Designing a Minibinder for the Endoribonuclease YbeY

The target was YbeY from a Eubacteriaceae bacterium, an endoribonuclease of a family involved in ribosomal RNA maturation. The site comprised a sheet face, an acidic loop, an exposed strand edge and neighboring helices. The binder had 82 residues, forming four helices and a short strand.

Target sequence: MMKIQINIHNQTKLDVPKEYEKLFQQCAETVFADSEECYEIGLNIVEEEEIQRLNRDYRKVDKVTDVLSFFLNDEDMAEQDGYIYLGDVILCAKQAQRQAKDYGHSLQREMMYLFVHALLHLKGYDHMQEAEKAQMRKEEEKVMKSIGLERI

Starting binder sequence: MSPEEKRVLRSRLRFYIMTLPKEEAIEAIKRLDDYLKENYPDLTEEERKRIVRRLRRMIVDGEYEVFSSEDDEEFLRYFRGQ

Structure prediction before any mutation:
Amino acid sequence: MMKIQINIHNQTKLDVPKEYEKLFQQCAETVFADSEECYEIGLNIVEEEEIQRLNRDYRKVDKVTDVLSFFLNDEDMAEQDGYIYLGDVILCAKQAQRQAKDYGHSLQREMMYLFVHALLHLKGYDHMQEAEKAQMRKEEEKVMKSIGLERI
Amino acid sequence: MSPEEKRVLRSRLRFYIMTLPKEEAIEAIKRLDDYLKENYPDLTEEERKRIVRRLRRMIVDGEYEVFSSEDDEEFLRYFRGQ
């Protein structure tokens, strides 16, 4: 029986509404609906300076970005409680706000899209091949539709 | 501590250490086992060692994969209509 625990850590002054917490959970449960494993996922909401530092330190790109995801494939995947540490998603809410405005959709939609995108990378969807990217986009659209936030 | 609380703790520790400048993160990892023993006695030795080992592998040994939306520019253009 698949179970997902999302550990949300908000380092910003932006409140994360309870509705967002439920949507993050639904997104993850939809992405991993075909799995029998239990996962723990870190979701870290940070300021621009922090994500820029992480991007610089771990990707060597000294720029603000909207989302980063970190994956460590360990030979001991499961913890003693049977949960697999899948990875950590780092999300810049302020950058997501700007992007939502620029693209003409809600902050809620933008944040959930970025989260789903990060989850699909953690699940192992490789974006190096065109066919794989197209399949990843279809999965992203499917998840967004399942939570009522599809593109018009 | 419940299993859920231990998962929250592990997540907070990972995030805290990752947000340190990398040089400081490396130093923090060297002291992490002693810190955990002193402050979180409910953790077993195995649990502490796993936390420390995973962080060391990622931060010190560079054994991680990191993804950004910027690495998938064609996807972003398609999804956002650019």

All structures were models, and calculation rather than experiment decided whether a change strengthened, weakened or maintained binding. Mutations were made only in the binder, and each trial was compared with the running best, initially the starting design.

In trial 1, E4S+R10Y left computed binding about the same. Both positions lay in helix 1, with residue 4 at the fringe of the interface. R10 had formed salt bridges with target E40, E79 and D81, whereas tyrosine rested against target Y85. Binder R7 picked up a bridge to target E40, perhaps compensating.

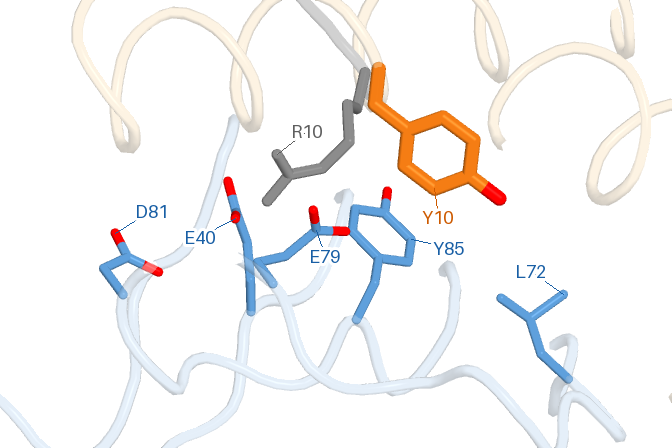
R10Y near target E40, E79, D81 and Y85, with the old side chain gray, the new one orange and target residues blue. Each close-up shows one of several predicted models, with close polar atoms joined by dashes; the text counts only contacts that most of the models share.

Trial 2, E65Y+Y78R, also made little difference to the calculation. Strand residue 65 kept its backbone pairing with target F71, an interaction that needs no particular side chain, and added contact with target N73. In helix 4, arginine gave up the contact Y78 had made with target R137.

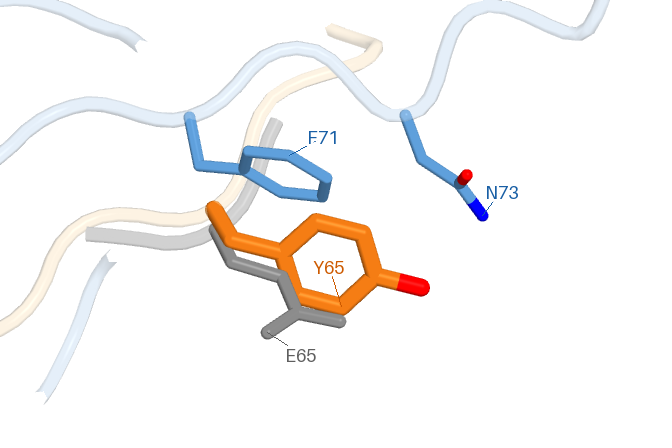
E65Y with target F71 and N73.

With E65D+Q82S in trial 3, computed binding held steady. The shorter aspartate no longer lay against target F71 but preserved the backbone pairing, while serine in the binder's tail only grazed target Y103. Neither side-chain contact appeared essential.

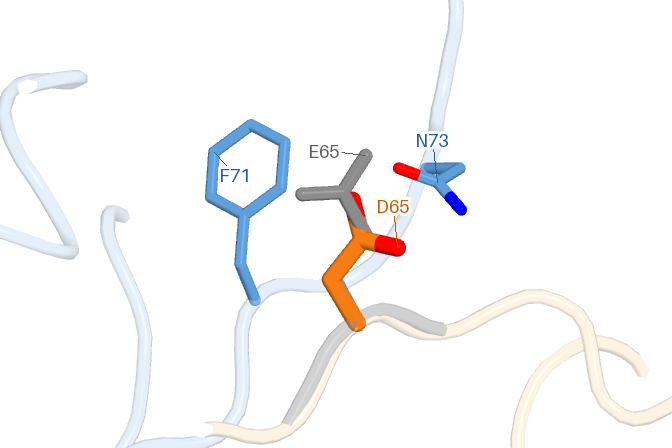
E65D beside target F71 and N73.

The calculation disfavored R7Y+F79L in trial 4. In helix 1, tyrosine hydrogen-bonded to the backbone of the target's sheet but forfeited the salt bridge from R7 to target D81. In helix 4, leucine kept contact with target Y113 and exchanged target R109 for Y103. Either mutation could have been responsible.

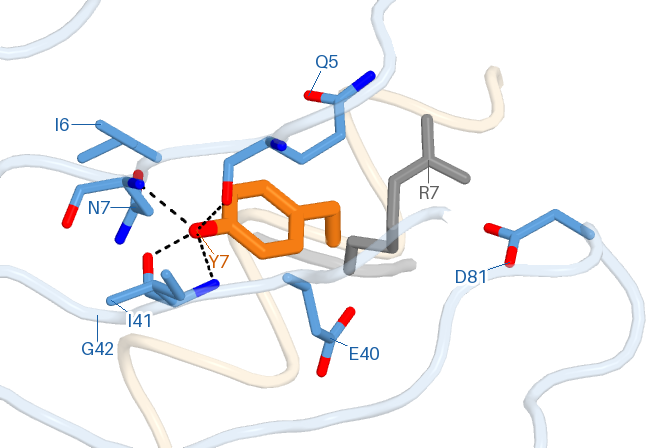
R7Y among target Q5, N7, E40, I41 and D81.

Trial 5 introduced M18V+R50H+E74S, and computed binding went down. R50 in helix 3 had bridged to target D76 and E79 and bonded to that loop's backbone. Histidine, shorter and mostly uncharged, scarcely reached it. Valine in helix 1 lost the contact with target F70. These losses plausibly outweighed a new hydrogen bond from S74 in helix 4 to target R137.

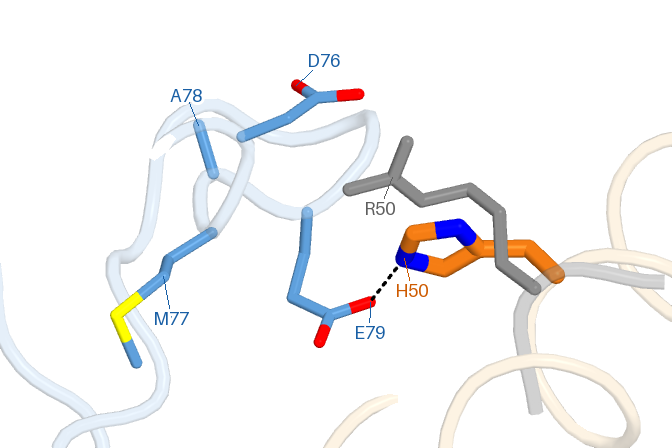
R50H beside target D76, M77, A78 and E79.

In trial 6, S68L+F79L was neutral in the calculation. Just past the strand, leucine traded serine's hydrogen bond to target T65 for nonpolar contact with target L68. L79 again lay against target Y103 and Y113. Its acceptance here suggested that R7Y had caused the decline in trial 4.

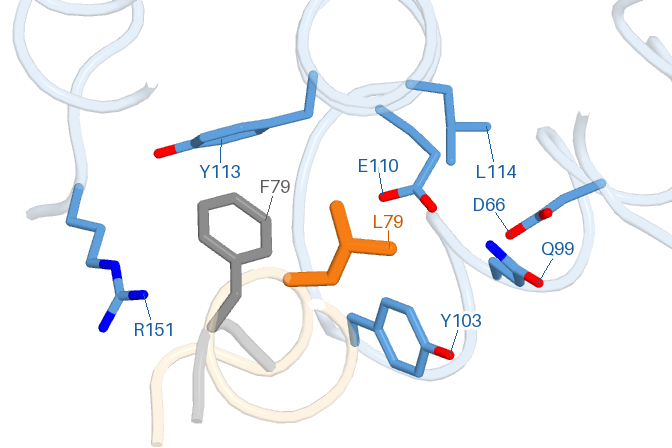
F79L among target Y103, E110 and Y113.

S11M+R12Y, in trial 7, lowered computed binding. S11 in helix 1 had sat against target N7 and hydrogen-bonded to target H9. Neither replacement found a lasting partner, the binder shifted, and its R7 lost contact with target Q5 and E40. Methionine may have been too large for this close approach to the sheet.

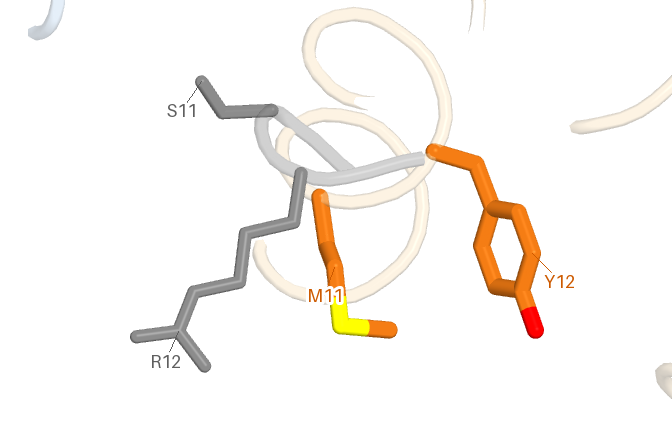
S11M+R12Y with the old binder superimposed on the new pose and no target residue near enough to draw.

Trial 8, R12V+S69E+E70Q, was disfavored by the calculation. Valine made no stable target contact, and Q70, at the start of helix 4, lost the salt bridge to target R59. Loop residue E69 gained a hydrogen bond to target H117, but it placed a negative charge against target D66, formerly serine's hydrogen-bond partner. Repulsion was one possible cause.

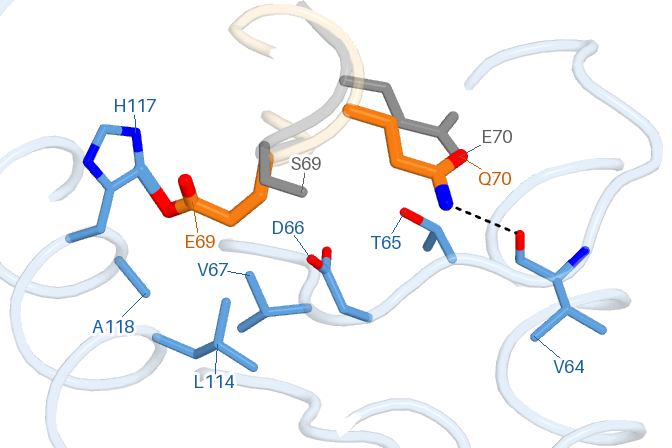
S69E+E70Q near target T65, D66, V67 and H117.

Computed binding fell with P3Y+F15Q+F67Q in trial 9. F15 in helix 1 had covered target Q11, N44, V46 and I90, whereas glutamine turned to target H9. Strand residue 67 stayed paired with target S69 but no longer lay against target H121. Near the N terminus, Y3 gained contact with target D81, apparently too little to offset two missing phenylalanine rings.

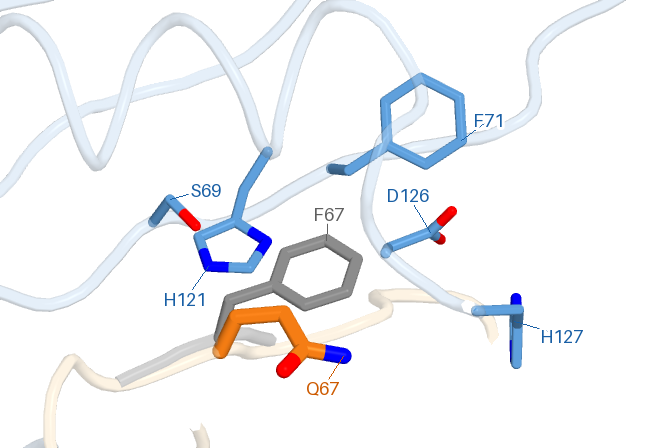
F67Q with target S69, H121 and D126.

Trial 10 combined E65Q+S69T+Y78E, and computed binding went up. Q65 retained its contacts with target F71. Threonine kept the hydrogen bond to target D66 and, with its extra methyl group, fitted against target D66 and H117. E78 replaced tyrosine's contact with target R137 by a salt bridge. Their separate contributions were unknown, and all three were carried forward in the new running best.

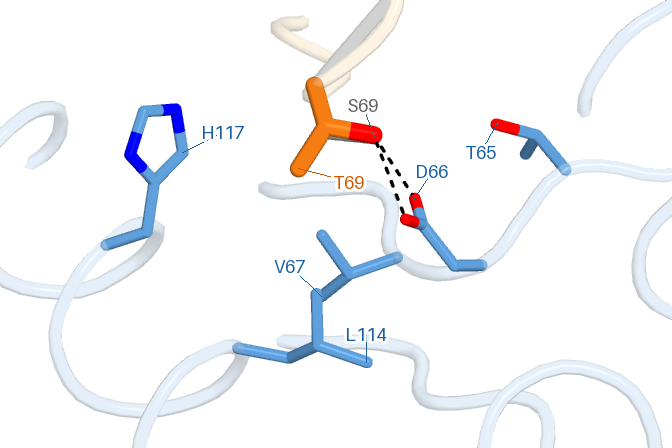
S69T near target D66, V67 and H117.

In trial 11, R7H+S11R+R50Y was strongly disfavored by the calculation. No reliable binding arrangement emerged, so new contacts could not be assigned. The mutations removed the arginines that had bridged to target D76, E79 and D81 and put a long side chain where serine had fitted against target N7. The result agreed with earlier declines involving these positions.

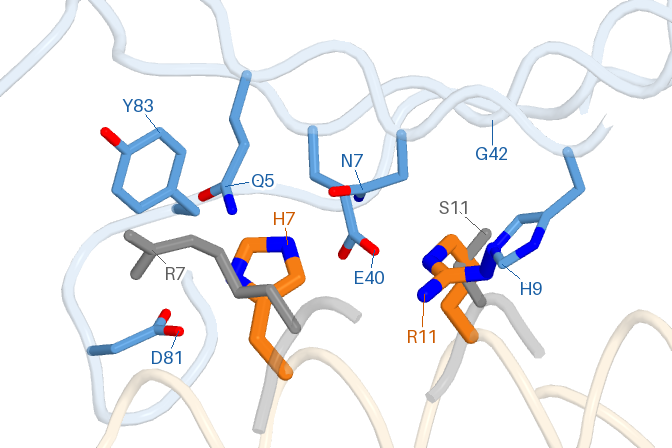
R7H+S11R with target Q5, N7, H9, E40 and D81.

V8F+R14K+R50Q reduced computed binding in trial 12. In helix 1, phenylalanine gained contact with target H9, and lysine conserved the salt bridge from R14 to target D88. Glutamine bonded to the backbone of target M77 but could not replace arginine's bridges to target D76 and E79. Loss of charge at position 50 was again a likely explanation.

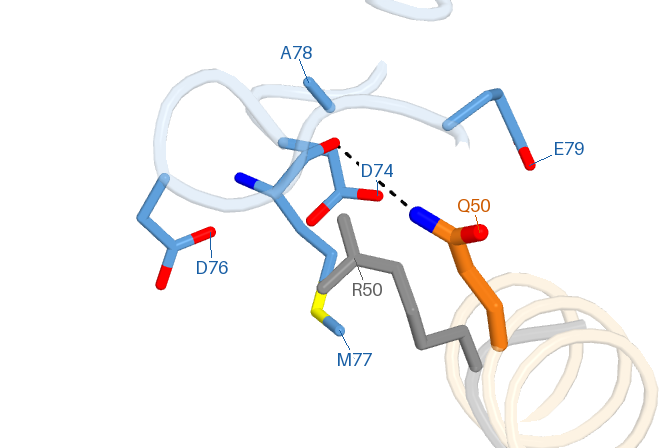
R50Q beside target D76, M77 and E79.

Trial 13, T19N+R57G+F79Y, left computed binding essentially unchanged. N19 in helix 1 kept a backbone hydrogen bond to target R53 but lost contact with target E50. Glycine in helix 3 abandoned the interactions with target N73 and D74, while Y79 gained hydrogen bonds to target R109 and R151. Gains may have balanced losses, or these contacts mattered little.

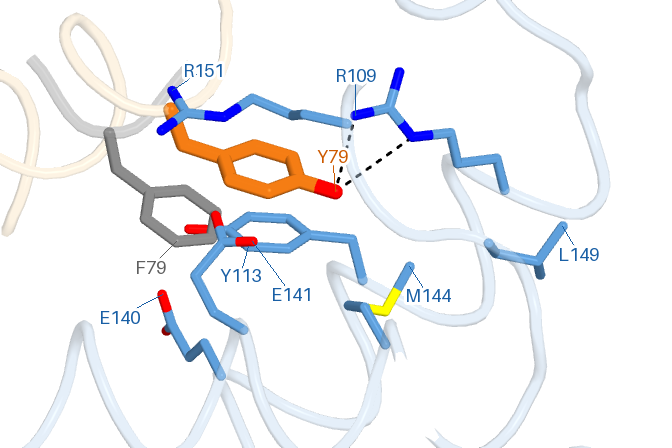
F79Y among target R109, Y113, E140 and R151.

The calculation was similarly indifferent to R10V+E70R in trial 14. Valine lost the bridges to target E40, E79 and D81, and reversing the charge at position 70 removed those to target R59 and K63. Binder R14 acquired a bridge to target E40, but the contacts did not fully explain this tolerance. A modelled salt bridge was evidently not always a necessary one.

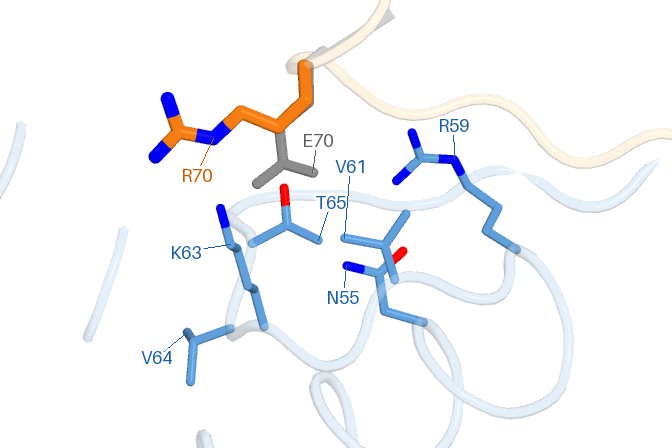
E70R near target R59, K63 and T65.

In trial 15, E70S+D72F+R80Y, all in helix 4, sent computed binding down. D72 had hydrogen-bonded to target H117, H121 and H127, which phenylalanine left for target K133. Tyrosine lost the bridge from R80 to target E110, and serine exchanged its predecessor's bridges for a hydrogen bond to target T65. Since position 70 had tolerated charge reversal, the other two mutations were likelier causes.

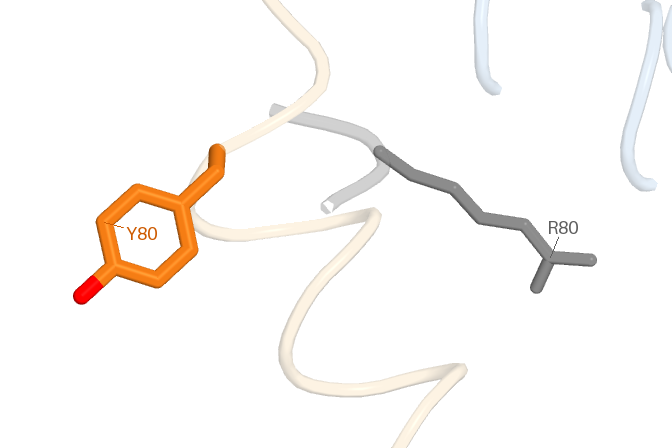
R80Y with the old binder superimposed on the new pose and no target residue within drawing range.

With V66R+Q82L in trial 16, computed binding dropped sharply. V66 in the strand had nestled against target R59, L68 and F70. Arginine lost that fit and brought a positive charge near target R59, and binder helix 3 lost salt bridges to the acidic loop. L82 gained contact with target Y103. Because the tail had already accepted serine, V66R was the more probable cause.

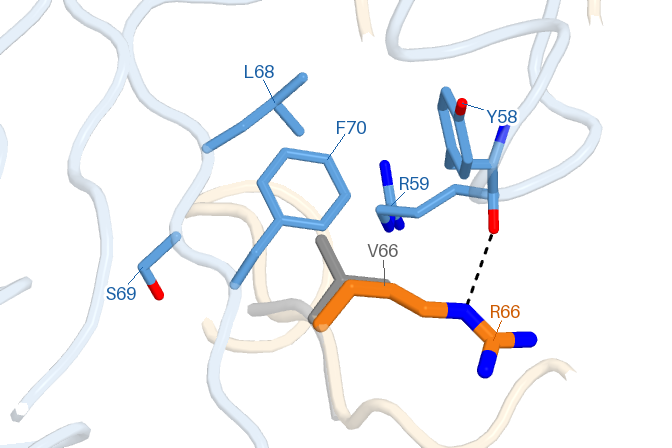
V66R beside target R59, L68, S69 and F70.

In trial 17, V8D+F67Y was favored by the calculation. Valine had only brushed the sheet, whereas aspartate hydrogen-bonded to target H9. Tyrosine preserved both the pairing with target S69 and the ring contact with target H121. The new hydrogen bond may have helped, although neither mutation was tested alone. Both were carried forward in the running best.

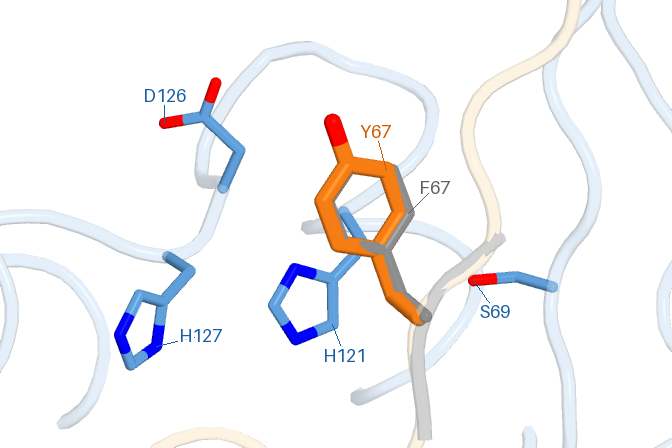
F67Y with target S69, H121, D126 and H127.

Trial 18, P3H+R12Q+R54F, decreased computed binding. H3 gained contact with target D81, and Q12 stayed against target H9. In helix 3, phenylalanine lay against target L72, M77 and Y85 but sacrificed the bridges from R54 to target D74 and E79. Nonpolar contact seemed a poor substitute for charge here.

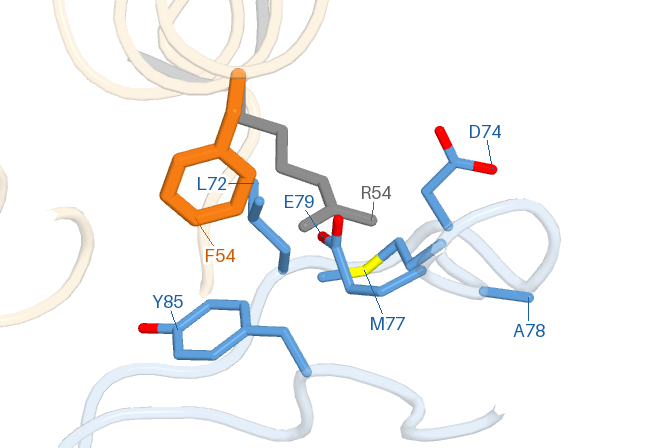
R54F among target L72, D74, M77, E79 and Y85.

The best design overall came from trial 17 and carried V8D+E65Q+F67Y+S69T+Y78E. The calculation favored it over the start by a wide margin and modelled its interface with confidence.

Final binder sequence: MSPEEKRDLRSRLRFYIMTLPKEEAIEAIKRLDDYLKENYPDLTEEERKRIVRRLRRMIVDGEYQVYSTEDDEEFLREFRGQ

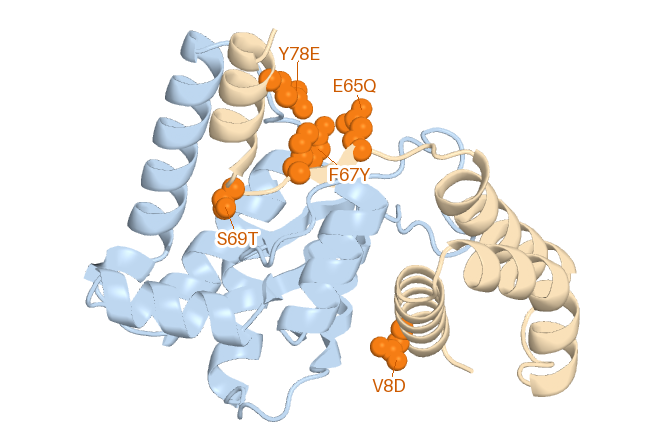
The final complex, with the target pale blue, the binder pale orange and side chains that differ from the start as orange spheres.

For this target, the predictions favored binder arginines at 7, 50 and 54 facing the acidic loop, with a positive residue at 14 opposite target D88. Against the sheet, they favored a small residue at 11, phenylalanine at 15 and aspartate at 8. Along the target's strand edge, the preferred design paired its backbone through positions 65 and 67, with compact, nonpolar valine at 66 and an aromatic ring at 67. It also carried threonine at 69 and glutamate at 78, and retained M18, D72 and R80. Positions 10 and 70 and the side chain at 65 were permissive.

These preferences were inferred from combined mutations. On that evidence, the changes to avoid were stripping positive charge from 7, 50 or 54, enlarging 11, replacing the rings at 15 and 67 with polar side chains, placing an acid at 69 and, especially, putting a long, positive side chain at 66.